# Side-chain swaps in a minibinder against a UspA domain

One glutamate stood out on the target, a UspA domain-containing protein from Bacillaceae: it projected from a helix at the spot where all three helices of a 64-residue minibinder converged. Every structure and binding effect described here was predicted by computation, and none was measured.

Target sequence: MRKYTNVLVAYDGSDLSMKALNEAITMAKENPALQIDVVTALNPTAQISSAVVYASILNELRKEAVDLLKVVSDVLYEQLPNHVVRTMVLEGNPGNEIVKYANDHERDLIIMGSRGLNGLREWFLGSVSHAVLQRSHCPVLIIK

Starting binder sequence: MSEAERKLFERVRNREELQRRFVREASEAAGDDGELLARLLQLIANFFMRKFSRAVELYEEERQ

Here is the predicted structure of the unmutated complex.
Amino acid sequence: MRKYTNVLVAYDGSDLSMKALNEAITMAKENPALQIDVVTALNPTAQISSAVVYASILNELRKEAVDLLKVVSDVLYEQLPNHVVRTMVLEGNPGNEIVKYANDHERDLIIMGSRGLNGLREWFLGSVSHAVLQRSHCPVLIIK
Amino acid sequence: MSEAERKLFERVRNREELQRRFVREASEAAGDDGELLARLLQLIANFFMRKFSRAVELYEEERQ
Repeated sequence: MRKYTNVLVAYDGSDLSMKALNEAITMAKENPALQIDVVTALNPTAQISSAVVYASILNELRKEAVDLLKVVSDVLYEQLPNHVVRTMVLEGNPGNEIVKYANDHERDLIIMGSRGLNGLREWFLGSVSHAVLQRSHCPVLIIK
Repeated sequence: MSEAERKLFERVRNREELQRRFVREASEAAGDDGELLARLLQLIANFFMRKFSRAVELYEEERQ
């Protein structure tokens, strides 16, 4: 069985992304050398309005992303006090940014939910997980 | 379950309520500017990873 050491979790606060986070924690408890990065994506529209109101709402959403990852970080520090753990908010197209992060930070496994990003209740992959599967250079563990 | 784990589970359960709060803020901020409102609703939908139509539905519910 291949042993992963640099795991990336894509987390959006959905039930499936929670399961993905828990899988990474379980793997880390079985491997003291395993490092976990958890990312969430904020996807501003391509044409950013010059309106001050748009920037204000975007900043509030950015704060929510940071707060979400702070709670995740608290869980990680509590459950994995002797592991290297990191969290990061990514801004841009989620599929692109997740793959870019994995490459830039030499992640050897991506763990993510099969859906939840576009709200589909069927067994099909969501658009983000589909994009990650198409473009990833490392294994992807899809949580159903 | 630890306090940190409880807070994480609560955020999962409360995501729709949080989206409604952002939709309400967007509605108040945009006023009668429909173009700005549409852009704000799309930004919010992107963050909560939901269809734009759902954000519009929440906006209509908040006005009633």

That glutamate was target E64. Binder helix 1 lay across target M18, V71 and V75, and the loop after it reached target D12 and G13. Binder helix 2 followed the target helix from V53 to E64, while binder helix 3 covered a largely nonpolar patch that included target L42, Y54, I57 and L61. Each step made one swap in the current lead, meaning the best binder up to that point, and was judged against it.

## Helices 2 and 3 along the target's Y54 to E64 stretch

Step 1 made the swap R39H in binder helix 3, and predicted affinity rose. The arginine had only grazed target Q47, I48 and Y54, whereas the histidine settled against target A46, I48 and Y54. A compact ring probably suited this mostly nonpolar corner better than a long, charged chain did. H39 was carried forward.

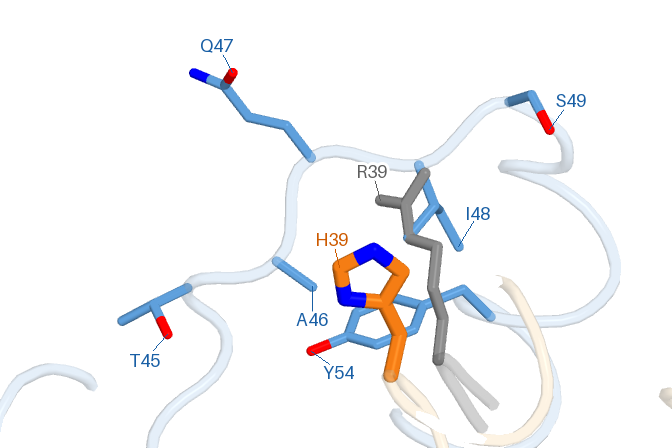
R39H near target A46, I48 and Y54, with the old side chain in gray, the new one in orange and target residues in blue. Each close-up shows one of several predicted models, with close polar atoms joined by dashes; the text goes by what most predictions agree on, which may be fewer bonds.

Step 2 tried F47Y, also in helix 3, and predicted affinity fell sharply. Binder F47 had nestled among target L42, L61, E64 and A65, but the tyrosine variant could not be placed reliably on the target. Tyrosine adds only a hydroxyl, so the pocket may have lacked either room or a hydrogen-bond partner for it. The current lead kept F47.

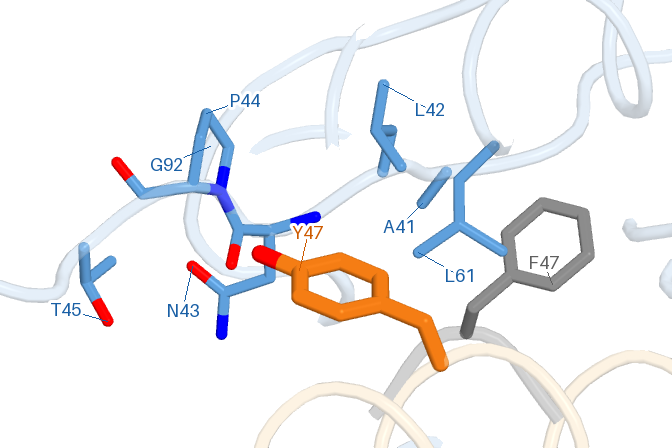
F47Y laid onto the earlier design's pose, among target L42, N43, P44 and L61.

In step 3, F22Y in helix 2 was predicted to weaken binding greatly. Binder F22 had rested against target E60 and L61, and with tyrosine there the binding arrangement became uncertain. The extra length or polarity may have disturbed a close fit of the ring. The swap was dropped.

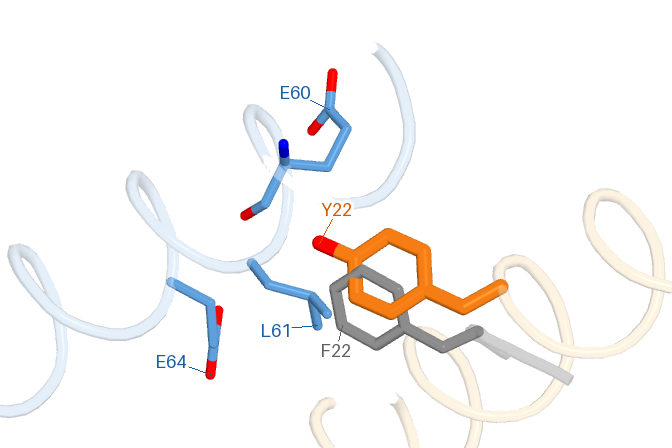
F22Y beside target E60, L61 and E64.

Step 4, L43W in helix 3, brought a large fall in predicted affinity. Binder L43 had sat in a hydrophobic cluster formed by target Y54, I57, L58 and L61. No dependable complex emerged with tryptophan, whose rigid double ring was plausibly too big for a space that leucine already filled. L43 stayed.

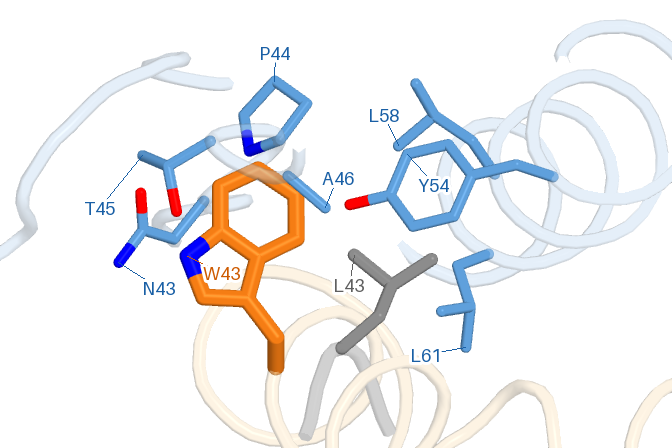
L43W superimposed on the earlier design's pose, with target P44, Y54, L58 and L61.

With E25R in helix 2, step 5 was predicted to strengthen binding. Binder E25 had touched target I57 while holding its negative charge close to target E60. Arginine kept the I57 contact, formed a salt bridge with E60 and donated a hydrogen bond to target S56. Turning repulsion into attraction was the likely benefit, and this variant became the current lead.

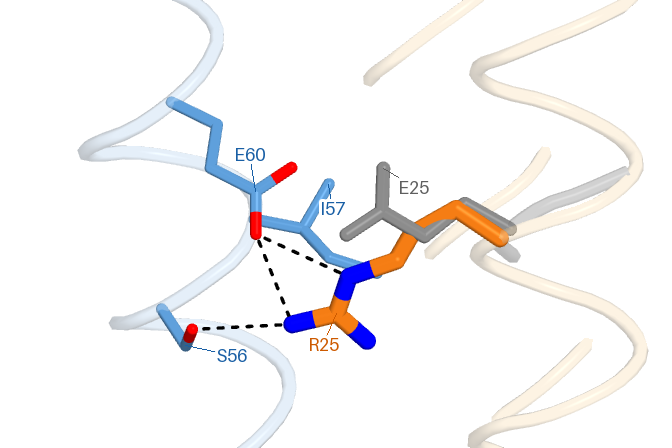
E25R next to target S56, I57 and E60.

Step 6 introduced L18R in helix 2, and predicted affinity fell steeply. Binder L18 had leaned on target E64, and the arginine variant gave no trustworthy pose. A nearby acid was thus no guarantee that a positive charge would help. Target E64 already paired with binder R11, so a second arginine may have crowded that pair while giving up leucine's packing. L18 was retained.

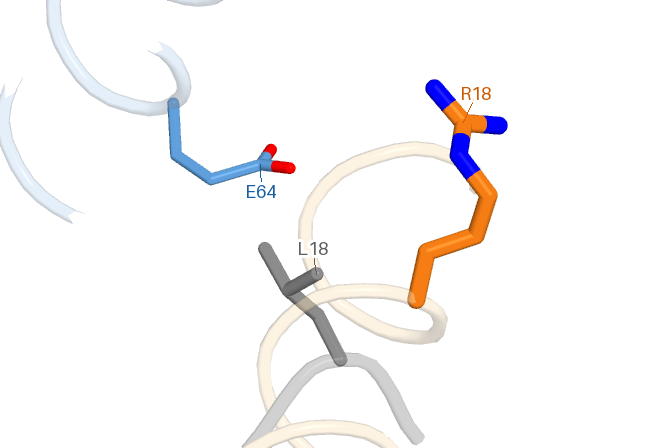
L18R alongside target E64.

## Helix 1 and the middle of helix 2

At step 7, R11F in helix 1 was predicted to weaken binding severely. Binder R11 had made a salt bridge with target E64 and lain along target D67, L68 and V71. The phenylalanine variant had no well-defined placement. Arginine offers both a hydrocarbon stem and a charged tip, and a neutral ring probably could not serve this part-acidic, part-greasy surface in the same way. R11 remained.

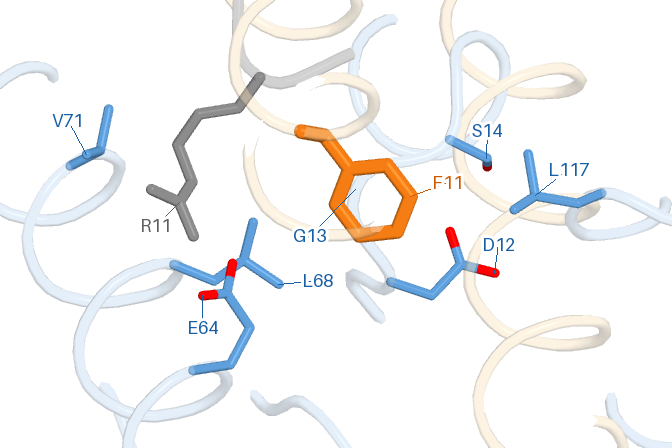
R11F laid onto the earlier design's pose, near target E64, L68 and V71.

Step 8 put A4M into helix 1, and predicted affinity fell by a wide margin. Methionine kept alanine's contacts with target D74 and V75 and also reached target E78. Farther along, binder R11 lost target V71, and binder V12 lost target M18 while gaining G13. Binder E5 also moved away from the like charge of target E78. The larger side chain may have nudged the helix out of its seat, and the current lead kept A4.

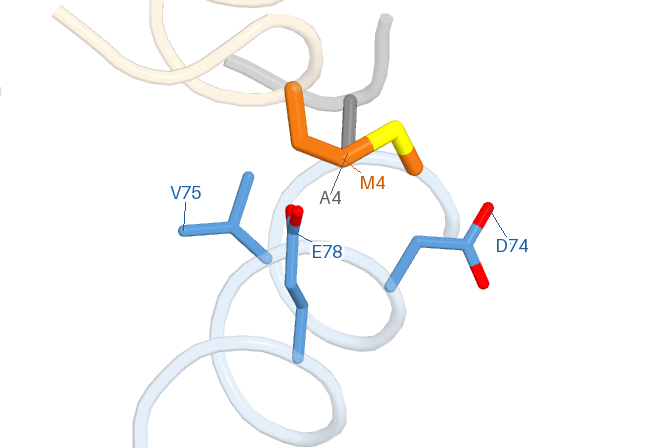
A4M against target D74, V75 and E78.

A26M in helix 2, the swap of step 9, was predicted to make binding much weaker. Binder A26 had made only glancing contact with target I57, and the methionine variant could not be positioned with confidence. The light contact did not necessarily mean spare room, and a long side chain may have pushed the helices apart. The swap was set aside.

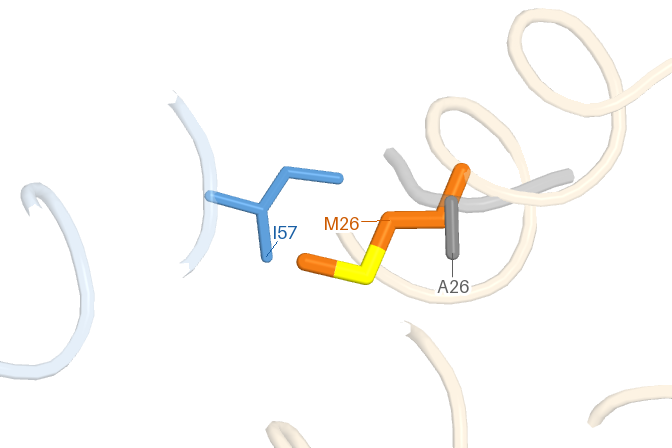
A26M overlaid on the earlier design's pose, beside target I57.

Step 10 tested L8F in helix 1, and predicted affinity fell heavily. Binder L8 had fitted among target M18, V71, V72 and V75. Phenylalanine gave up V72 and reached target Y11 and L21, but binder V12 lost target S14 and D15, and binder L43 lost target I57. The ring seemed to gain its reach at the expense of packing elsewhere. L8 was kept.

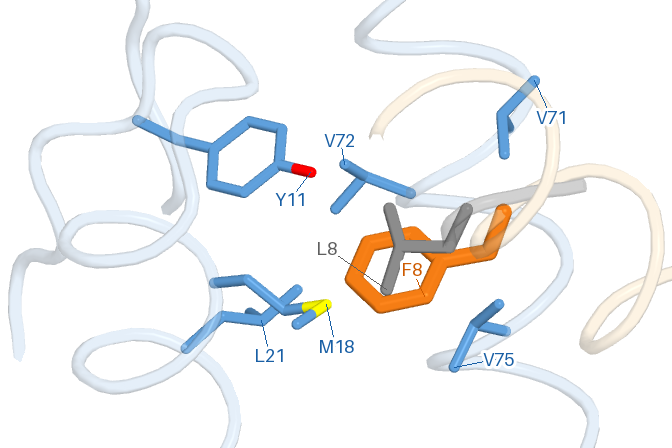
L8F among target Y11, M18, L21, V71, V72 and V75.

In step 11, R25K in helix 2 left predicted affinity about level. Lysine preserved the salt bridge to target E60 and lay against that residue, without arginine's hydrogen bond to target S56 or its contact with target I57. This suggested that positive charge near E60 mattered more than those extra interactions. The current lead continued with R25.

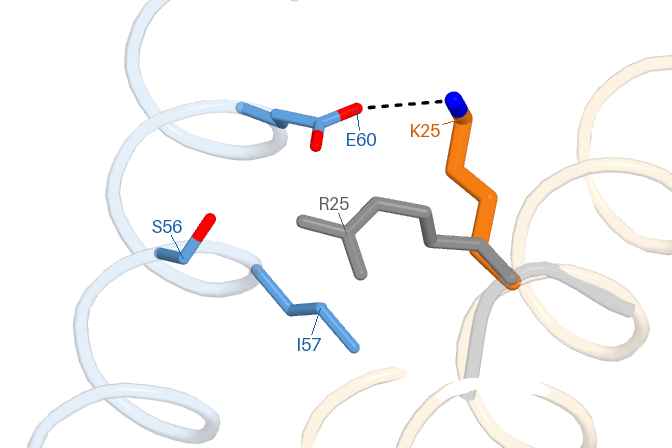
R25K with target S56, I57 and E60.

## The rim of the interface and the contact at target L61

Step 12 placed R50F in the loop after helix 3, with no appreciable change in predicted affinity. Binder R50 had touched target L117, while phenylalanine found no lasting partner on the target. The arginine's contact therefore appeared to contribute little overall. The swap was not adopted.

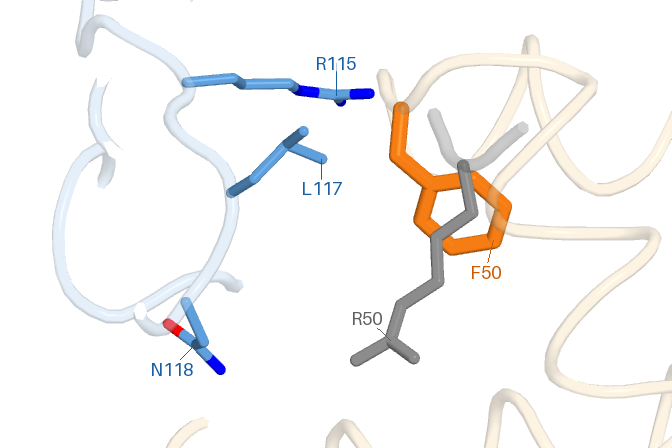
R50F near target R115, L117 and N118.

After N46E in helix 3 at step 13, predicted affinity was essentially unchanged. Binder N46 had hydrogen-bonded to the backbone of target N43 and rested against that residue, and glutamate likewise touched N43 and hydrogen-bonded to it. Elsewhere, binder L36 gained target Y54 as binder L43 lost target I57. Either polar side chain seemed able to serve here, and N46 stayed.

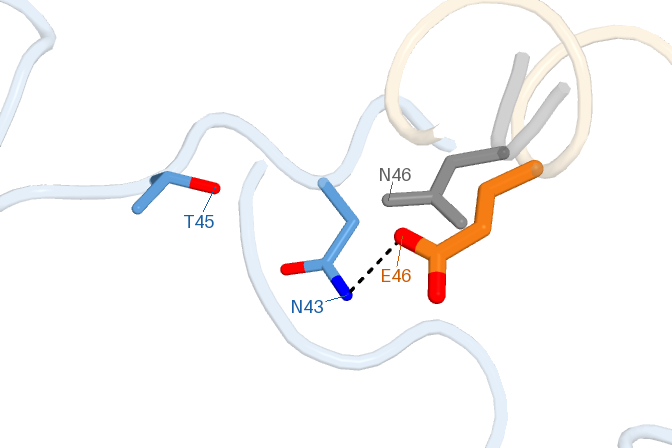
N46E beside target N43 and T45.

Step 14 made F22L in helix 2, which was predicted to weaken binding substantially. Leucine touched target E60 and L61 just as phenylalanine had, so the local partners did not explain the fall. Other contacts shifted: binder R11 gained a salt bridge with target D67 but lost V71, binder F9 lost target M18, binder V12 traded target S14 for G13, and binder A29 met target V53. Together with F22Y, this hinted that the position needed the shape of a plain phenyl ring. F22 was retained.

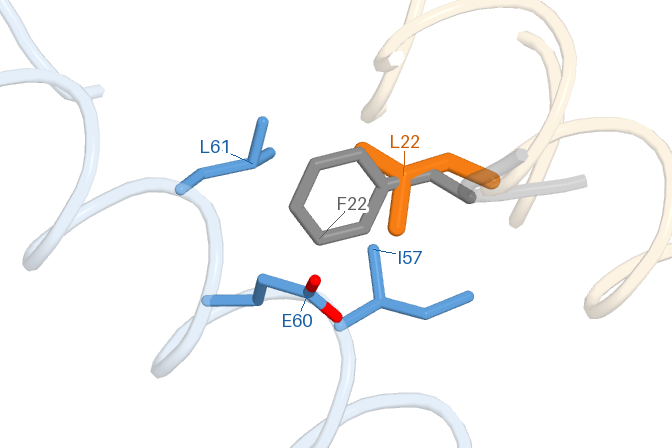
F22L near target I57, E60 and L61.

With E5N in helix 1 at step 15, predicted affinity fell. Binder E5 had hydrogen-bonded to target Q79 while sitting close to the like charge of target E78. Asparagine kept the hydrogen bond and removed the apparent repulsion, so the contacts offered no reason for the loss. The current lead kept E5.

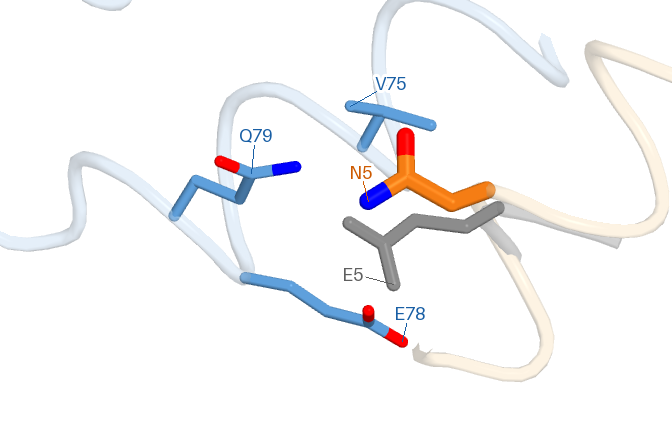
E5N next to target V75, E78 and Q79.

Step 16 tried R50I in the loop after helix 3, and predicted affinity rose. Isoleucine gave up arginine's contact with target L117 without forming a stable one of its own, and binder L36 lost target V53. These contacts did not account for the gain. Nor did removal of the charge alone, since phenylalanine here had made no real difference. I50 was carried forward.

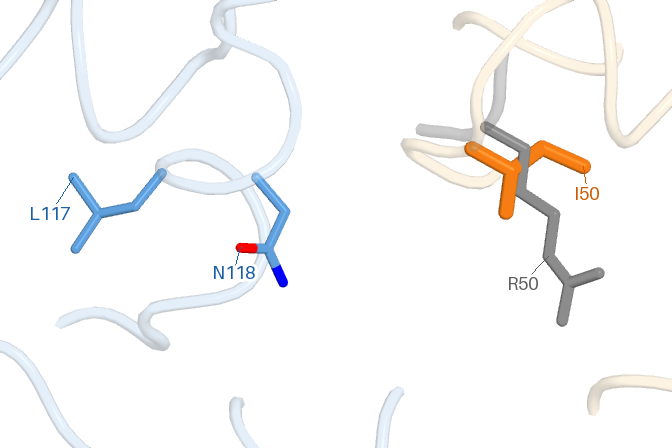
R50I near target L117 and N118.

## Helix 1 and its following loop, facing target Y11 to M18

Step 17 applied L8F in helix 1 to the current lead, now carrying I50, and predicted affinity again fell sharply. The ring kept leucine's contacts with target M18, V71 and V75 and added Y11 and L21. Binder I50 picked up target L117, while binder V12 lost target S14, as it had in step 10. In both backgrounds, the extra bulk may have shifted the neighbouring turn of helix 1. L8 remained.

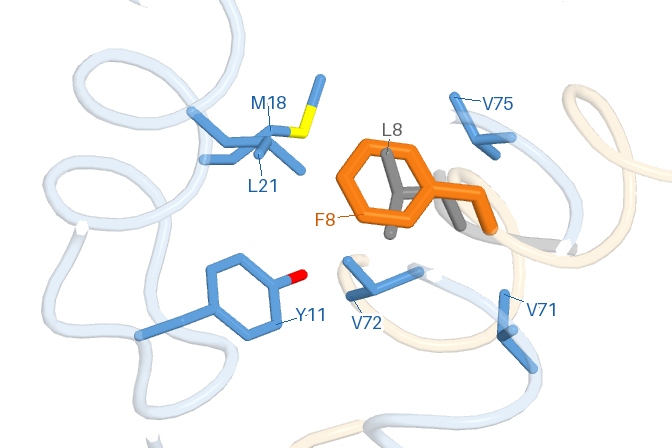
L8F surrounded by target Y11, M18, L21, V71 and V75.

In step 18, R15I in the loop between helices 1 and 2 was predicted to weaken binding greatly. Binder R15 had hydrogen-bonded to the backbone of target D12 and lain against target G13 and S14. Isoleucine held only the G13 contact, probably because its short, nonpolar side chain could neither reach as far nor donate a hydrogen bond. The swap was discarded.

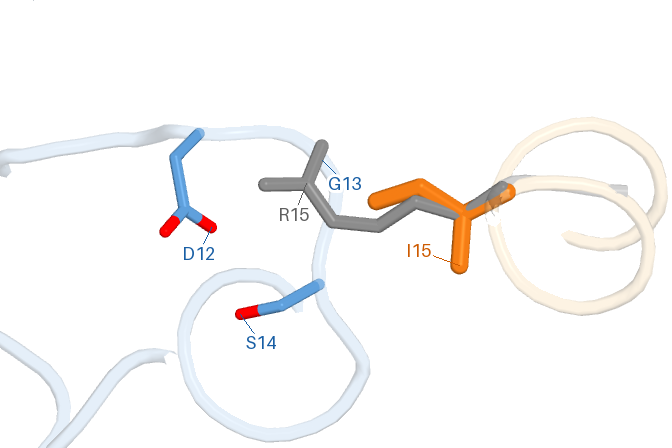
R15I beside target D12, G13 and S14.

Step 19 made R15K in the same loop, and predicted affinity fell far below that of the current lead. Lysine lost arginine's contacts with target D12, G13 and S14, instead forming a salt bridge with target D15 and touching target L117. Binder L8 gained target Y11, binder I50 gained target L117, and binder R11 lost target D67. Both replacements at position 15 lacked the backbone hydrogen bond, which suggested that arginine's reach and hydrogen-bonding geometry mattered beyond its charge. R15 stayed.

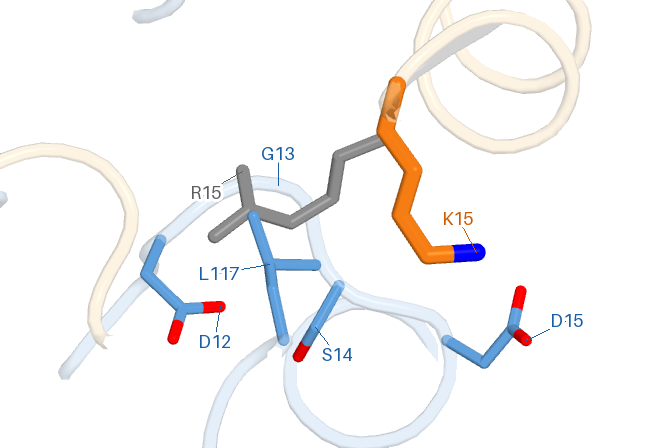
R15K with target D12, G13, S14, D15 and L117.

## The whole interface

The best design overall came from step 16 and carried R39H, E25R and R50I. Its interface was modelled with confidence, and its predicted affinity stood far above that of the starting binder.

Final binder sequence: MSEAERKLFERVRNREELQRRFVRRASEAAGDDGELLAHLLQLIANFFMIKFSRAVELYEEERQ

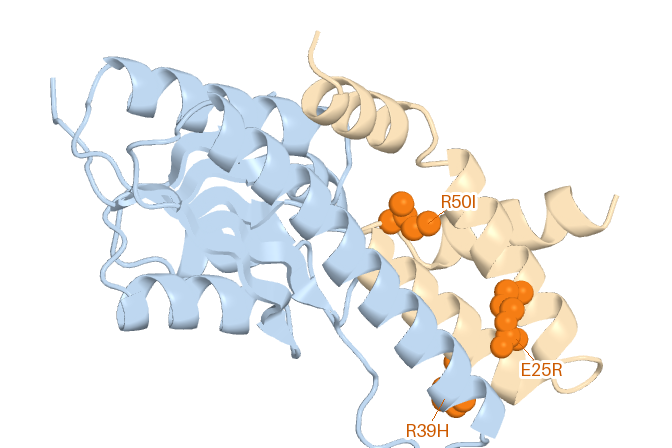
The whole final complex, with the target in pale blue, the binder in pale orange and the side chains that differ from the start as orange spheres.

The predictions favored a closely fitted nonpolar core: binder L8 against target M18, V71 and V75, binder F22 against target E60 and L61, and binder L43 and F47 in the patch around target L61. Leucine suited binder positions 8 and 43, an unmodified phenyl ring suited 22 and 47, and small alanines suited 4 and 26. At target E64, they favored packing from binder L18 and a salt bridge from binder R11.

Around that core, the preferred choices were arginine at binder position 15 to reach the backbone of target D12, either arginine or lysine at position 25 to face target E60, and a compact histidine at position 39 beside target I48. Binder position 46 accepted asparagine or glutamate. Glutamate at binder position 5 and isoleucine at 50 were also favored, for reasons the contacts left open.

The predictions argued against enlarging the fitted side chains, adding hydroxyls to the core rings, shrinking binder F22, putting arginine in place of binder L18, or replacing binder R11 or R15, the latter even with lysine. On this target, they favored side chains matched in size and chemistry to their surroundings over those that merely touched more of the surface.